The target is a BlaI/MecI/CopY family transcriptional regulator from the PVC group of bacteria, possibly just one domain of it. Its site spans an arginine-rich helix, a second helix, and nearby strands and loops.

Target sequence: MDRCEPDKLSRRERQIMDLLFENKELSALDVQERMEDAPGYSAVRTMLRLLEEKGHVTHRTSGRKYLYTPVQSRRSASRGAMRRLLNTFFDNSAEQAIASLLDISSGKLNPEEYGRLSALIEKAKRR

Starting nanobody sequence: QVQLQESGGGLVQPGGSLRLSCAASGTSSSLYSMGWYRQAPGKERELVASINDDGEIKYAESVEGRFTISRDNVKNTLYLQMNSLKPEDTAMYYCRDYIFYSWGQGTQVTVSS

Predicted complex (target, then binder):
């Protein structure tokens, strides 16, 4: 079975995913009505089917229509992206990843932000 | 990359039960966000059940109430308990890892009278 990469979403597919993350459940018509510069209904249905084949959405029946939802919550999807980044570039080391983020952010954090980061670290140590 | 291997498929009569297993191995084998999919001949692959790292579970409406997804992070194994099986449940069943987008090879489930 060929794998589809989540990062290979078309611009339109990404628009649809954003709408689904912002709204719990949407029909194909709901998606079309909310899309900026919306394509035809058939095209929207085709994109939703493709997103489902790629594993990004699922649906349930409500009356005579489907209601689509993301398979993962936005929070879960973003945590997965972080785990992939750690695995790919940082040998699954949070320390290396944090060091890199601080390096990139050099001079862009104020003392209050550093204080909050230190507090998060202290909180994590207690668990 | 994570490697996934399904097992537990087979031939069963309508109304019967099967339990599918998906063993995860590889560089990062902890189970976080995982799912079961199925593909019947001539049909598109569809989501059956998913469980995310928060423990939230989703089911396809066609299986809700009959199937139960669970995971054992000590054994790094995802399960699908399938009860009250129907002929329309006949399909190749695949395990999926949402972190690394891996698929298993599949295990066949056949429900026939």
């Amino acid at each position: 079975m060929d794998r589809c990469e989540p990062d290979k979403l078309s611009r339109r597919e990404r628009q649809i995913m954003d709408l689904l993350f912002e709204n719990k459940e949407l029909s194909a018509l709901d998606v079309q009505e909310r899309m900026e510069d919306a394509p035809g209904y058939s095209a929207v249905r085709t994109m939703l089917r493709l997103l489902e084949e790629k594993g990004h959405v699922t649906h349930r029946t409500s009356g005579r229509k489907y209601l689509y939802t993301p398979v993962q919550s936005r929070r879960s999807a973003s945590r997965g992206a972080m785990r992939r980044l750690l695995n790919t570039f940082f040998d699954n080391s949070a320390e290396q990843a944090i060091a890199s983020l601080l390096d990139i952010s050099s001079g862009k954090l104020n003392p209050e932000e550093y204080g909050r980061l230190s507090a998060l670290i202290e909180k994590a140590k207690r668990r | 990359q994570v490697q996934l291997q399904e097992s537990g498929g087979g031939l069963v009569q309508p109304g019967g039960s099967l339990r599918l297993s998906c063993a995860a191995s590889g560089t990062s084998s902890s189970l976080y966000s995982m799912g079961w999919y199925r593909q019947a001949p001539g049909k598109e692959r569809e989501l059956v059940a998913s469980i995310n790292d928060d423990g939230e579970i989703k089911y396809a409406e066609s299986v809700e109430g009959r199937f139960t997804i669970s995971r054992d992070n000590v054994k790094n194994t995802l399960y699908l308990q399938m009860n009250s099986l129907k002929p329309e449940d006949t399909a190749m069943y695949y395990c999926r890892d949402y972190i690394f987008y891996s698929w298993g090879q599949g295990t066949q489930v056949t429900v026939s009278s």

All structures and binding effects here come from computation, not measurement. Numbering is sequential along each chain rather than following an antibody scheme. Every swap is in the binder, and each mutant is compared with the parent, the best design so far.

## Mutant 1

Does R96K/Y101D strengthen or weaken the complex with the target?

Prediction: It strengthens it, and becomes the parent. In CDR3, R96 only grazes target K54, whereas lysine hydrogen-bonds to that residue's backbone. Y101 lies against target P6 and R84, hydrogen-bonding to the latter, while aspartate merely brushes target D7 and H56. Either swap could account for the gain.

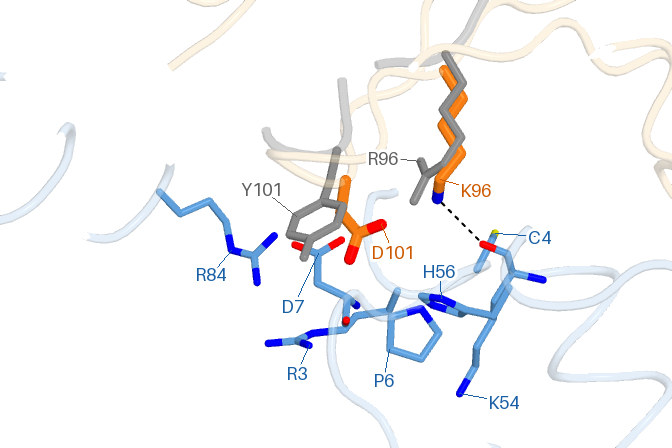
R96K/Y101D near target D7, K54, H56 and R84, with old side chains gray, new ones orange and target residues blue. Only one of the repeated predictions is pictured each time, with dashes for its possible hydrogen bonds; only those that persist from model to model count as bonds in the text.

## Mutant 2

Will D54G/Y98W let the binder engage the target more strongly?

Prediction: No, far less strongly. No reliable pose emerges. Glycine cannot keep CDR2's salt bridge from D54 to target R75, and tryptophan may be too bulky where Y98 meets target V71 and Q72.

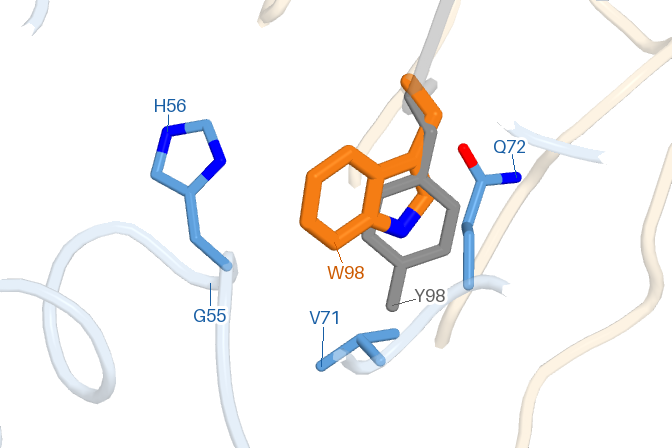
Y98W beside target V71 and Q72.

## Mutant 3

Would T27D/S33N hurt how this binder sticks to the target?

Prediction: No, likely no real effect, so the parent stays. In CDR1, either residue at 27 only skims target N87. S33 hydrogen-bonds to target Q72; asparagine rests against it and bonds to the backbone of target S76, perhaps an even trade.

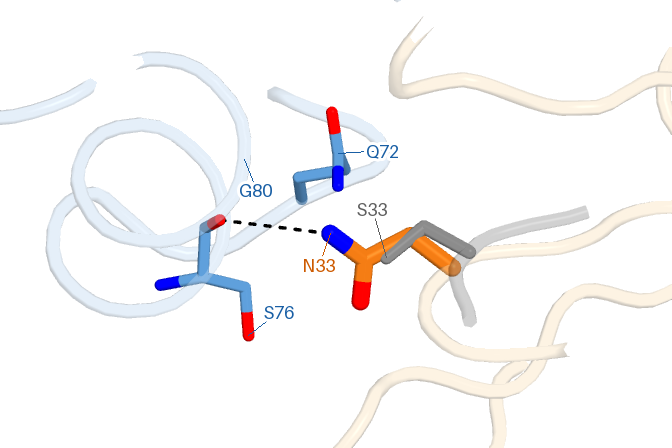
S33N beside target Q72 and S76.

## Mutant 4

How does D54E/K58R rate as a modification to binding?

Prediction: Beneficial, most likely, and both swaps are carried forward. The longer E54 keeps the salt bridge to target R75 and adds packing against it. Also in CDR2, K58 hydrogen-bonds to the backbone of target P70 and V71, and arginine retains the P70 bond. The binder's framework gains contacts too: R45 bonds to target E53's backbone, and W103 meets target G55.

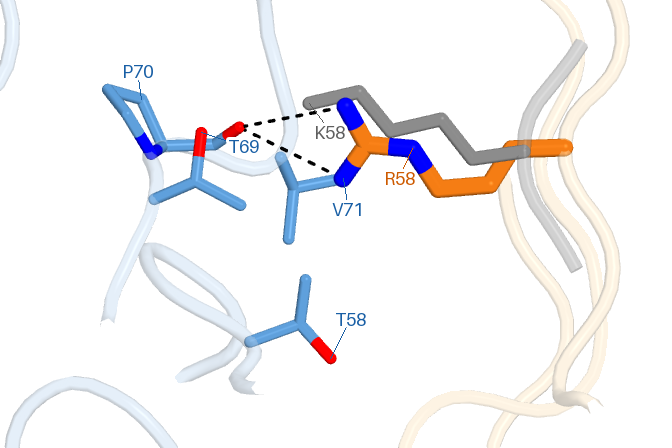
K58R beside target T69, P70 and V71.

## Mutant 5

Is D101Y predicted to improve on the parent?

Prediction: No, it is a step backward. Tyrosine regains its hydrogen bond to target R84 and leans on R84 and H56, but binder R45 loses its bond to target E53. Aspartate is favored despite touching less, possibly because its charge suits this basic site.

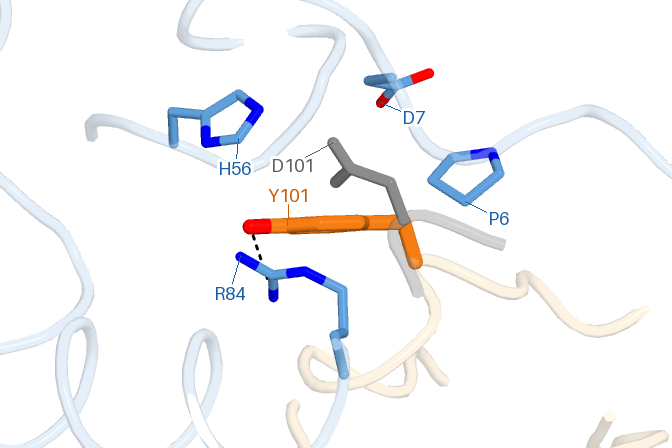
D101Y near target D7, H56 and R84.

## Mutant 6

Would S33D/R58K be considered an affinity-maturing change?

Prediction: No, it erodes affinity sharply, leaving no dependable pose. S33 lightly touches target Q72 and S76, and R58 bonds to target P70's backbone. Earlier parents accommodate K58, so suspicion falls on the new charge at 33.

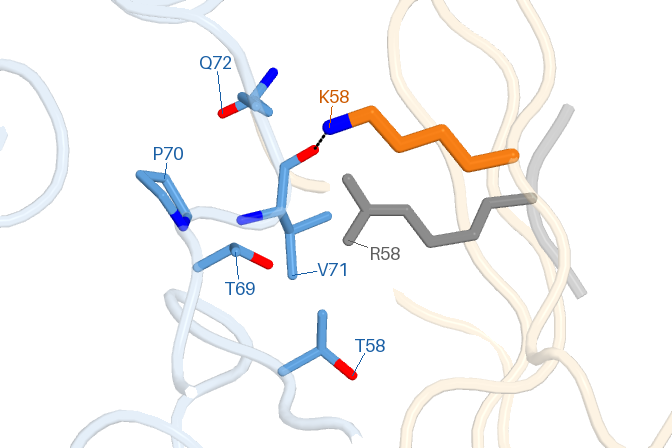
R58K beside target P70 and V71.

## Mutant 7

Does T27I/F100D strengthen or weaken the complex?

Prediction: It weakens it greatly. Isoleucine loses T27's faint contact with target N87. In CDR3, F100 lies against target R84 and N87, whereas aspartate just grazes target R83. Binder Y32 and R45 lose contacts as well. Opposite charge seems a poor substitute for the ring's packing, though the swaps are not separated.

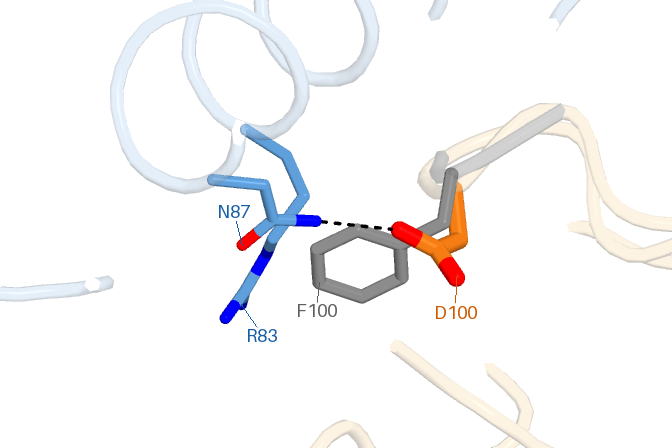
F100D near target R83 and N87, with the old binder overlaid on the new pose.

## Mutant 8

Will R58G let the binder engage the target more strongly?

Prediction: No, much less strongly. The model finds no convincing placement. Glycine has no side chain to reach target P70's backbone, and may also loosen the binder locally.

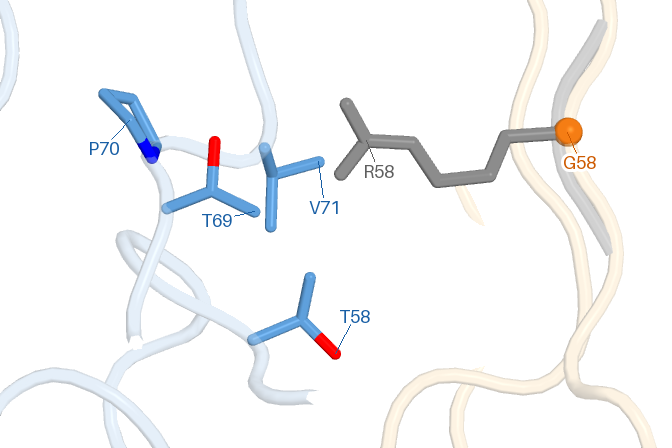
R58G near target P70 and V71, overlaid on the parent's pose.

## Mutant 9

Would Y32N/S33D hurt how this binder sticks?

Prediction: Yes, badly, and no trustworthy pose results. Asparagine removes the CDR1 ring resting on target R83, while aspartate again introduces charge near target Q72 and S76. Either could be responsible.

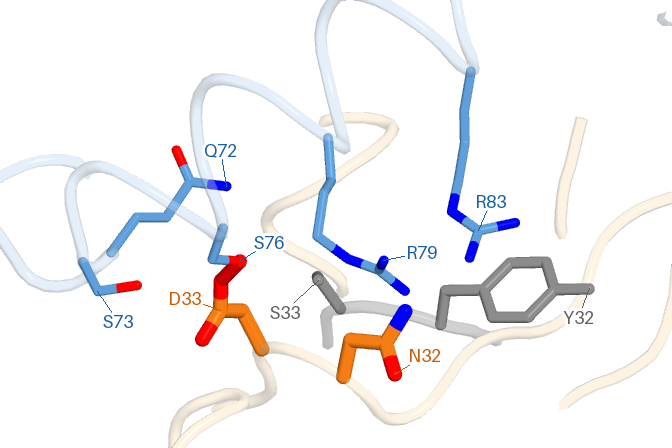
Y32N/S33D near target Q72, S76 and R83.

## Mutant 10

How does Y98E rate as a modification to binding?

Prediction: Very harmful, most likely. The binder has no settled pose. Y98 sits against target V71 and Q72, where partly burying a carboxylate would probably be costly.

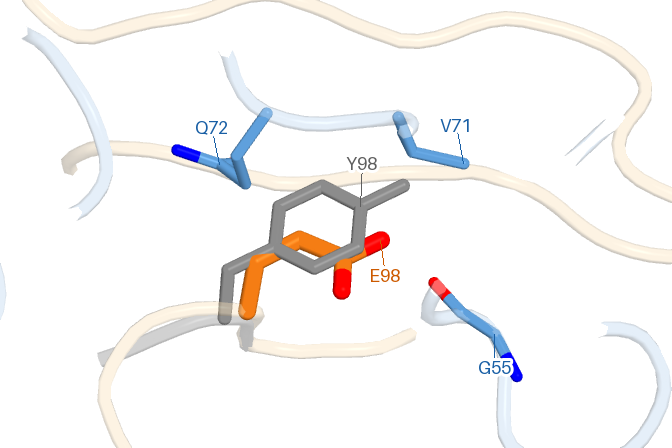
Y98E near target V71 and Q72, overlaid on the parent's pose.

## Mutant 11

Is N52D/K96R expected to be an improvement on the parent?

Prediction: No, a step backward. Either residue at CDR2 position 52 only brushes target S76. Arginine at 96 moves the hydrogen bond from target K54's backbone to G55's, and binder W103 loses contact with G55. The larger side chain may crowd it out, though N52D could contribute.

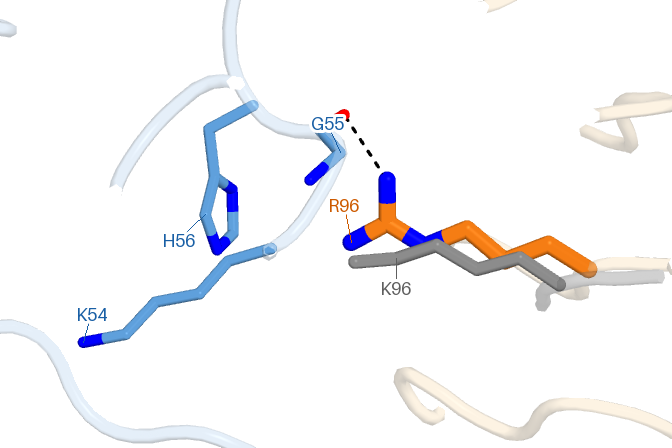
K96R beside target K54 and G55.

## Mutant 12

Would R58V count as affinity maturation?

Prediction: No, it erodes affinity. Valine's short, nonpolar side chain cannot bond to target P70 and makes no lasting contact. Binder L47 also slips off target V71, and W103 off target G55.

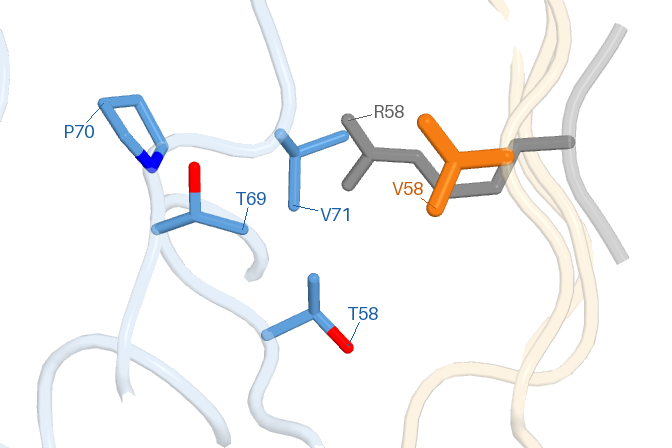
R58V near target P70 and V71.

## Mutant 13

Does Y32H/R58Y strengthen or weaken the complex?

Prediction: It weakens it severely, with no credible pose. Histidine offers target R83 a smaller ring, and tyrosine replaces the arginine that bonds to target P70. The pair cannot show which matters more.

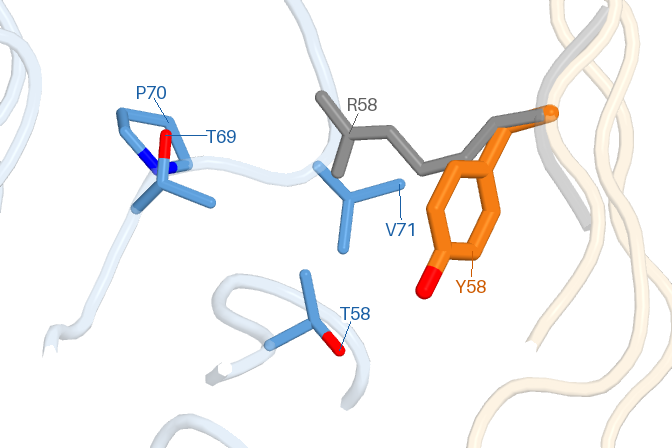
R58Y near target P70 and V71, overlaid on the parent's pose.

## Mutant 14

Will R58Y alone let the binder engage more strongly?

Prediction: No, far less strongly. The pose is again uncertain, so this swap suffices for a large loss without Y32H. A rigid ring probably cannot follow arginine's path to target P70's backbone.

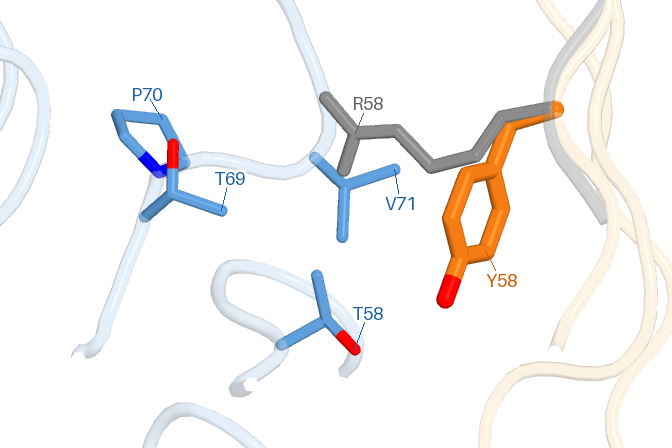
R58Y by target T69 and P70, overlaid on the parent's pose.

## Mutant 15

Would R58P/F100Q hurt binding?

Prediction: Yes, it should hurt a great deal. No firm placement is found. Proline cannot donate a hydrogen bond to target P70 and may distort the binder's backbone, while glutamine removes the ring against target R84 and N87.

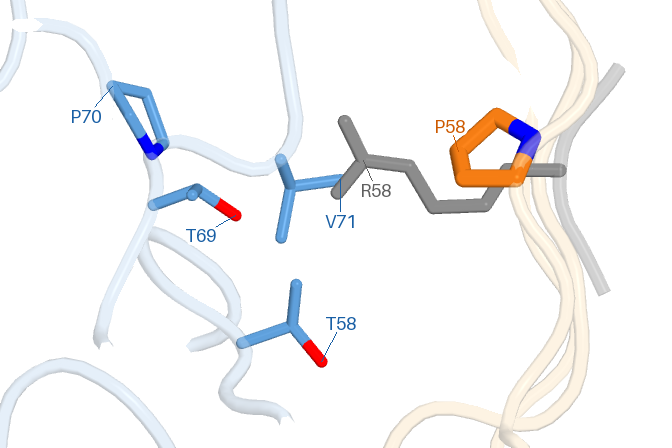
R58P near target P70 and V71.

## Mutant 16

How does S50M/R58S rate as a modification?

Prediction: Harmful, most likely. In CDR2, S50 grazes target V71, and methionine adds only a light touch on target Q72. Serine at 58 seems too short to reach target P70, and binder R45 loses its bond to target E53.

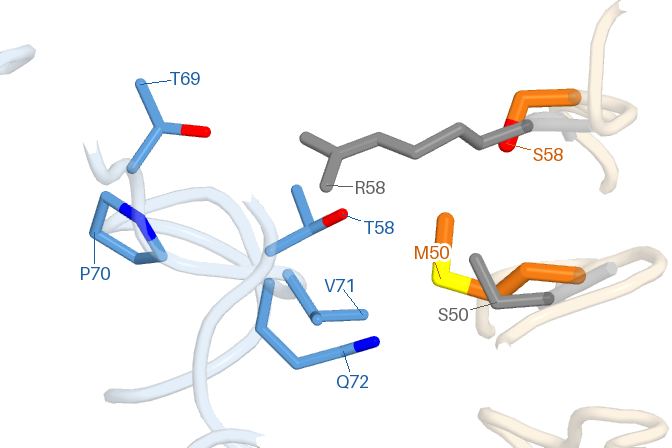
S50M/R58S near target P70, V71 and Q72.

## Mutant 17

Is Y98L predicted to improve on the parent?

Prediction: Yes, an improvement, and it becomes the parent. Leucine keeps tyrosine's packing against target Q72 but gives up V71. The contacts alone do not explain the gain; a compact, nonpolar side chain may simply fit better.

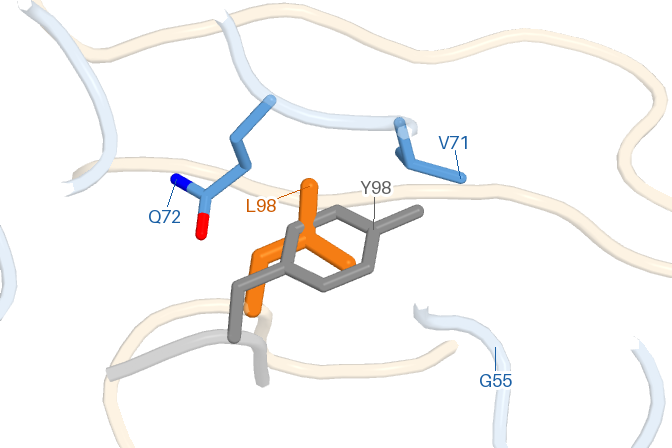
Y98L beside target V71 and Q72.

## Mutant 18

Would N52R be an affinity-maturing change?

Prediction: No, it erodes affinity steeply, and no reliable pose remains. N52 scarcely reaches target S76. Arginine may crowd that spot or be repelled by nearby target R75.

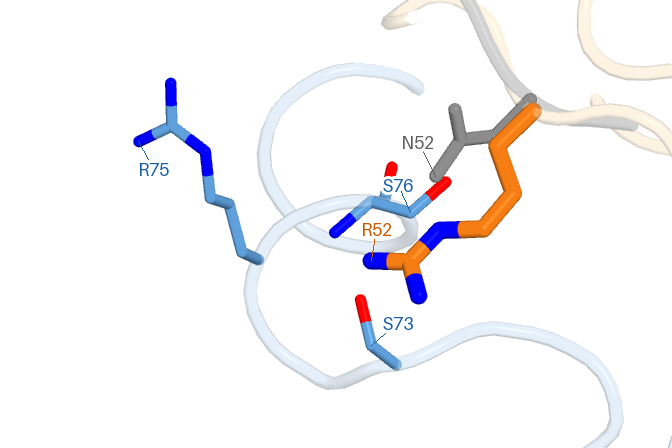
N52R near target R75 and S76, overlaid on the parent's pose.

## What the target wants

The best design is mutant 17, carrying D54E/K58R/R96K/Y98L/Y101D. It is predicted to bind far better than the starting nanobody, with moderate confidence in the modelled interface.

Final sequence: QVQLQESGGGLVQPGGSLRLSCAASGTSSSLYSMGWYRQAPGKERELVASINDEGEIRYAESVEGRFTISRDNVKNTLYLQMNSLKPEDTAMYYCKDLIFDSWGQGTQVTVSS

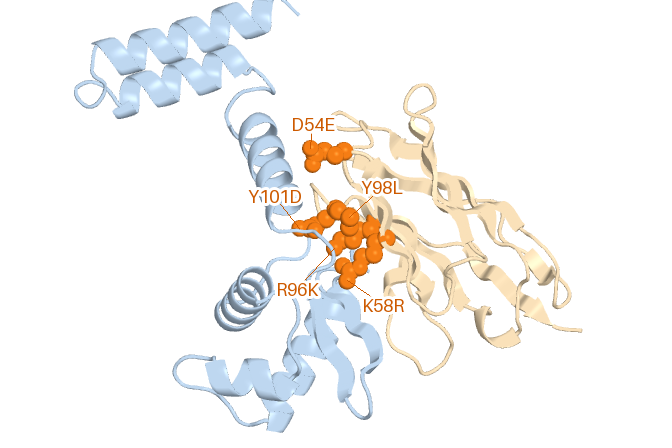
The final complex, with the target pale blue, the binder pale orange and side chains that differ from the start as orange spheres.

The predictions favor meeting the arginine-rich helix with both acids and packing. Binder D53 forms salt bridges with target R79 and R83, and binder E54 with target R75. Binder Y32, I99 and F100 cover target G80, R83, R84 and N87. Framework residues Y37, E44, R45, L47 and W103 broaden the interface, though they, D53 and I99 are never varied.

The clearest preferences come from single swaps. Binder position 58 favors a long, flexible hydrogen-bond donor, with arginine finally reaching target T69 and the backbone of P70 and V71. Position 98 favors leucine over tyrosine against target Q72, and 101 favors aspartate over tyrosine. Lysine at 96, bonded to target K54's backbone, is supported only by paired swaps.

The predictions argue against glycine, valine or tyrosine at 58, glutamate at 98 and arginine at 52. Less certainly, because these changes come only in pairs, they discourage aspartate at 33, glycine at 54, serine or proline at 58, tryptophan at 98, and losing the ring at 32 or 100.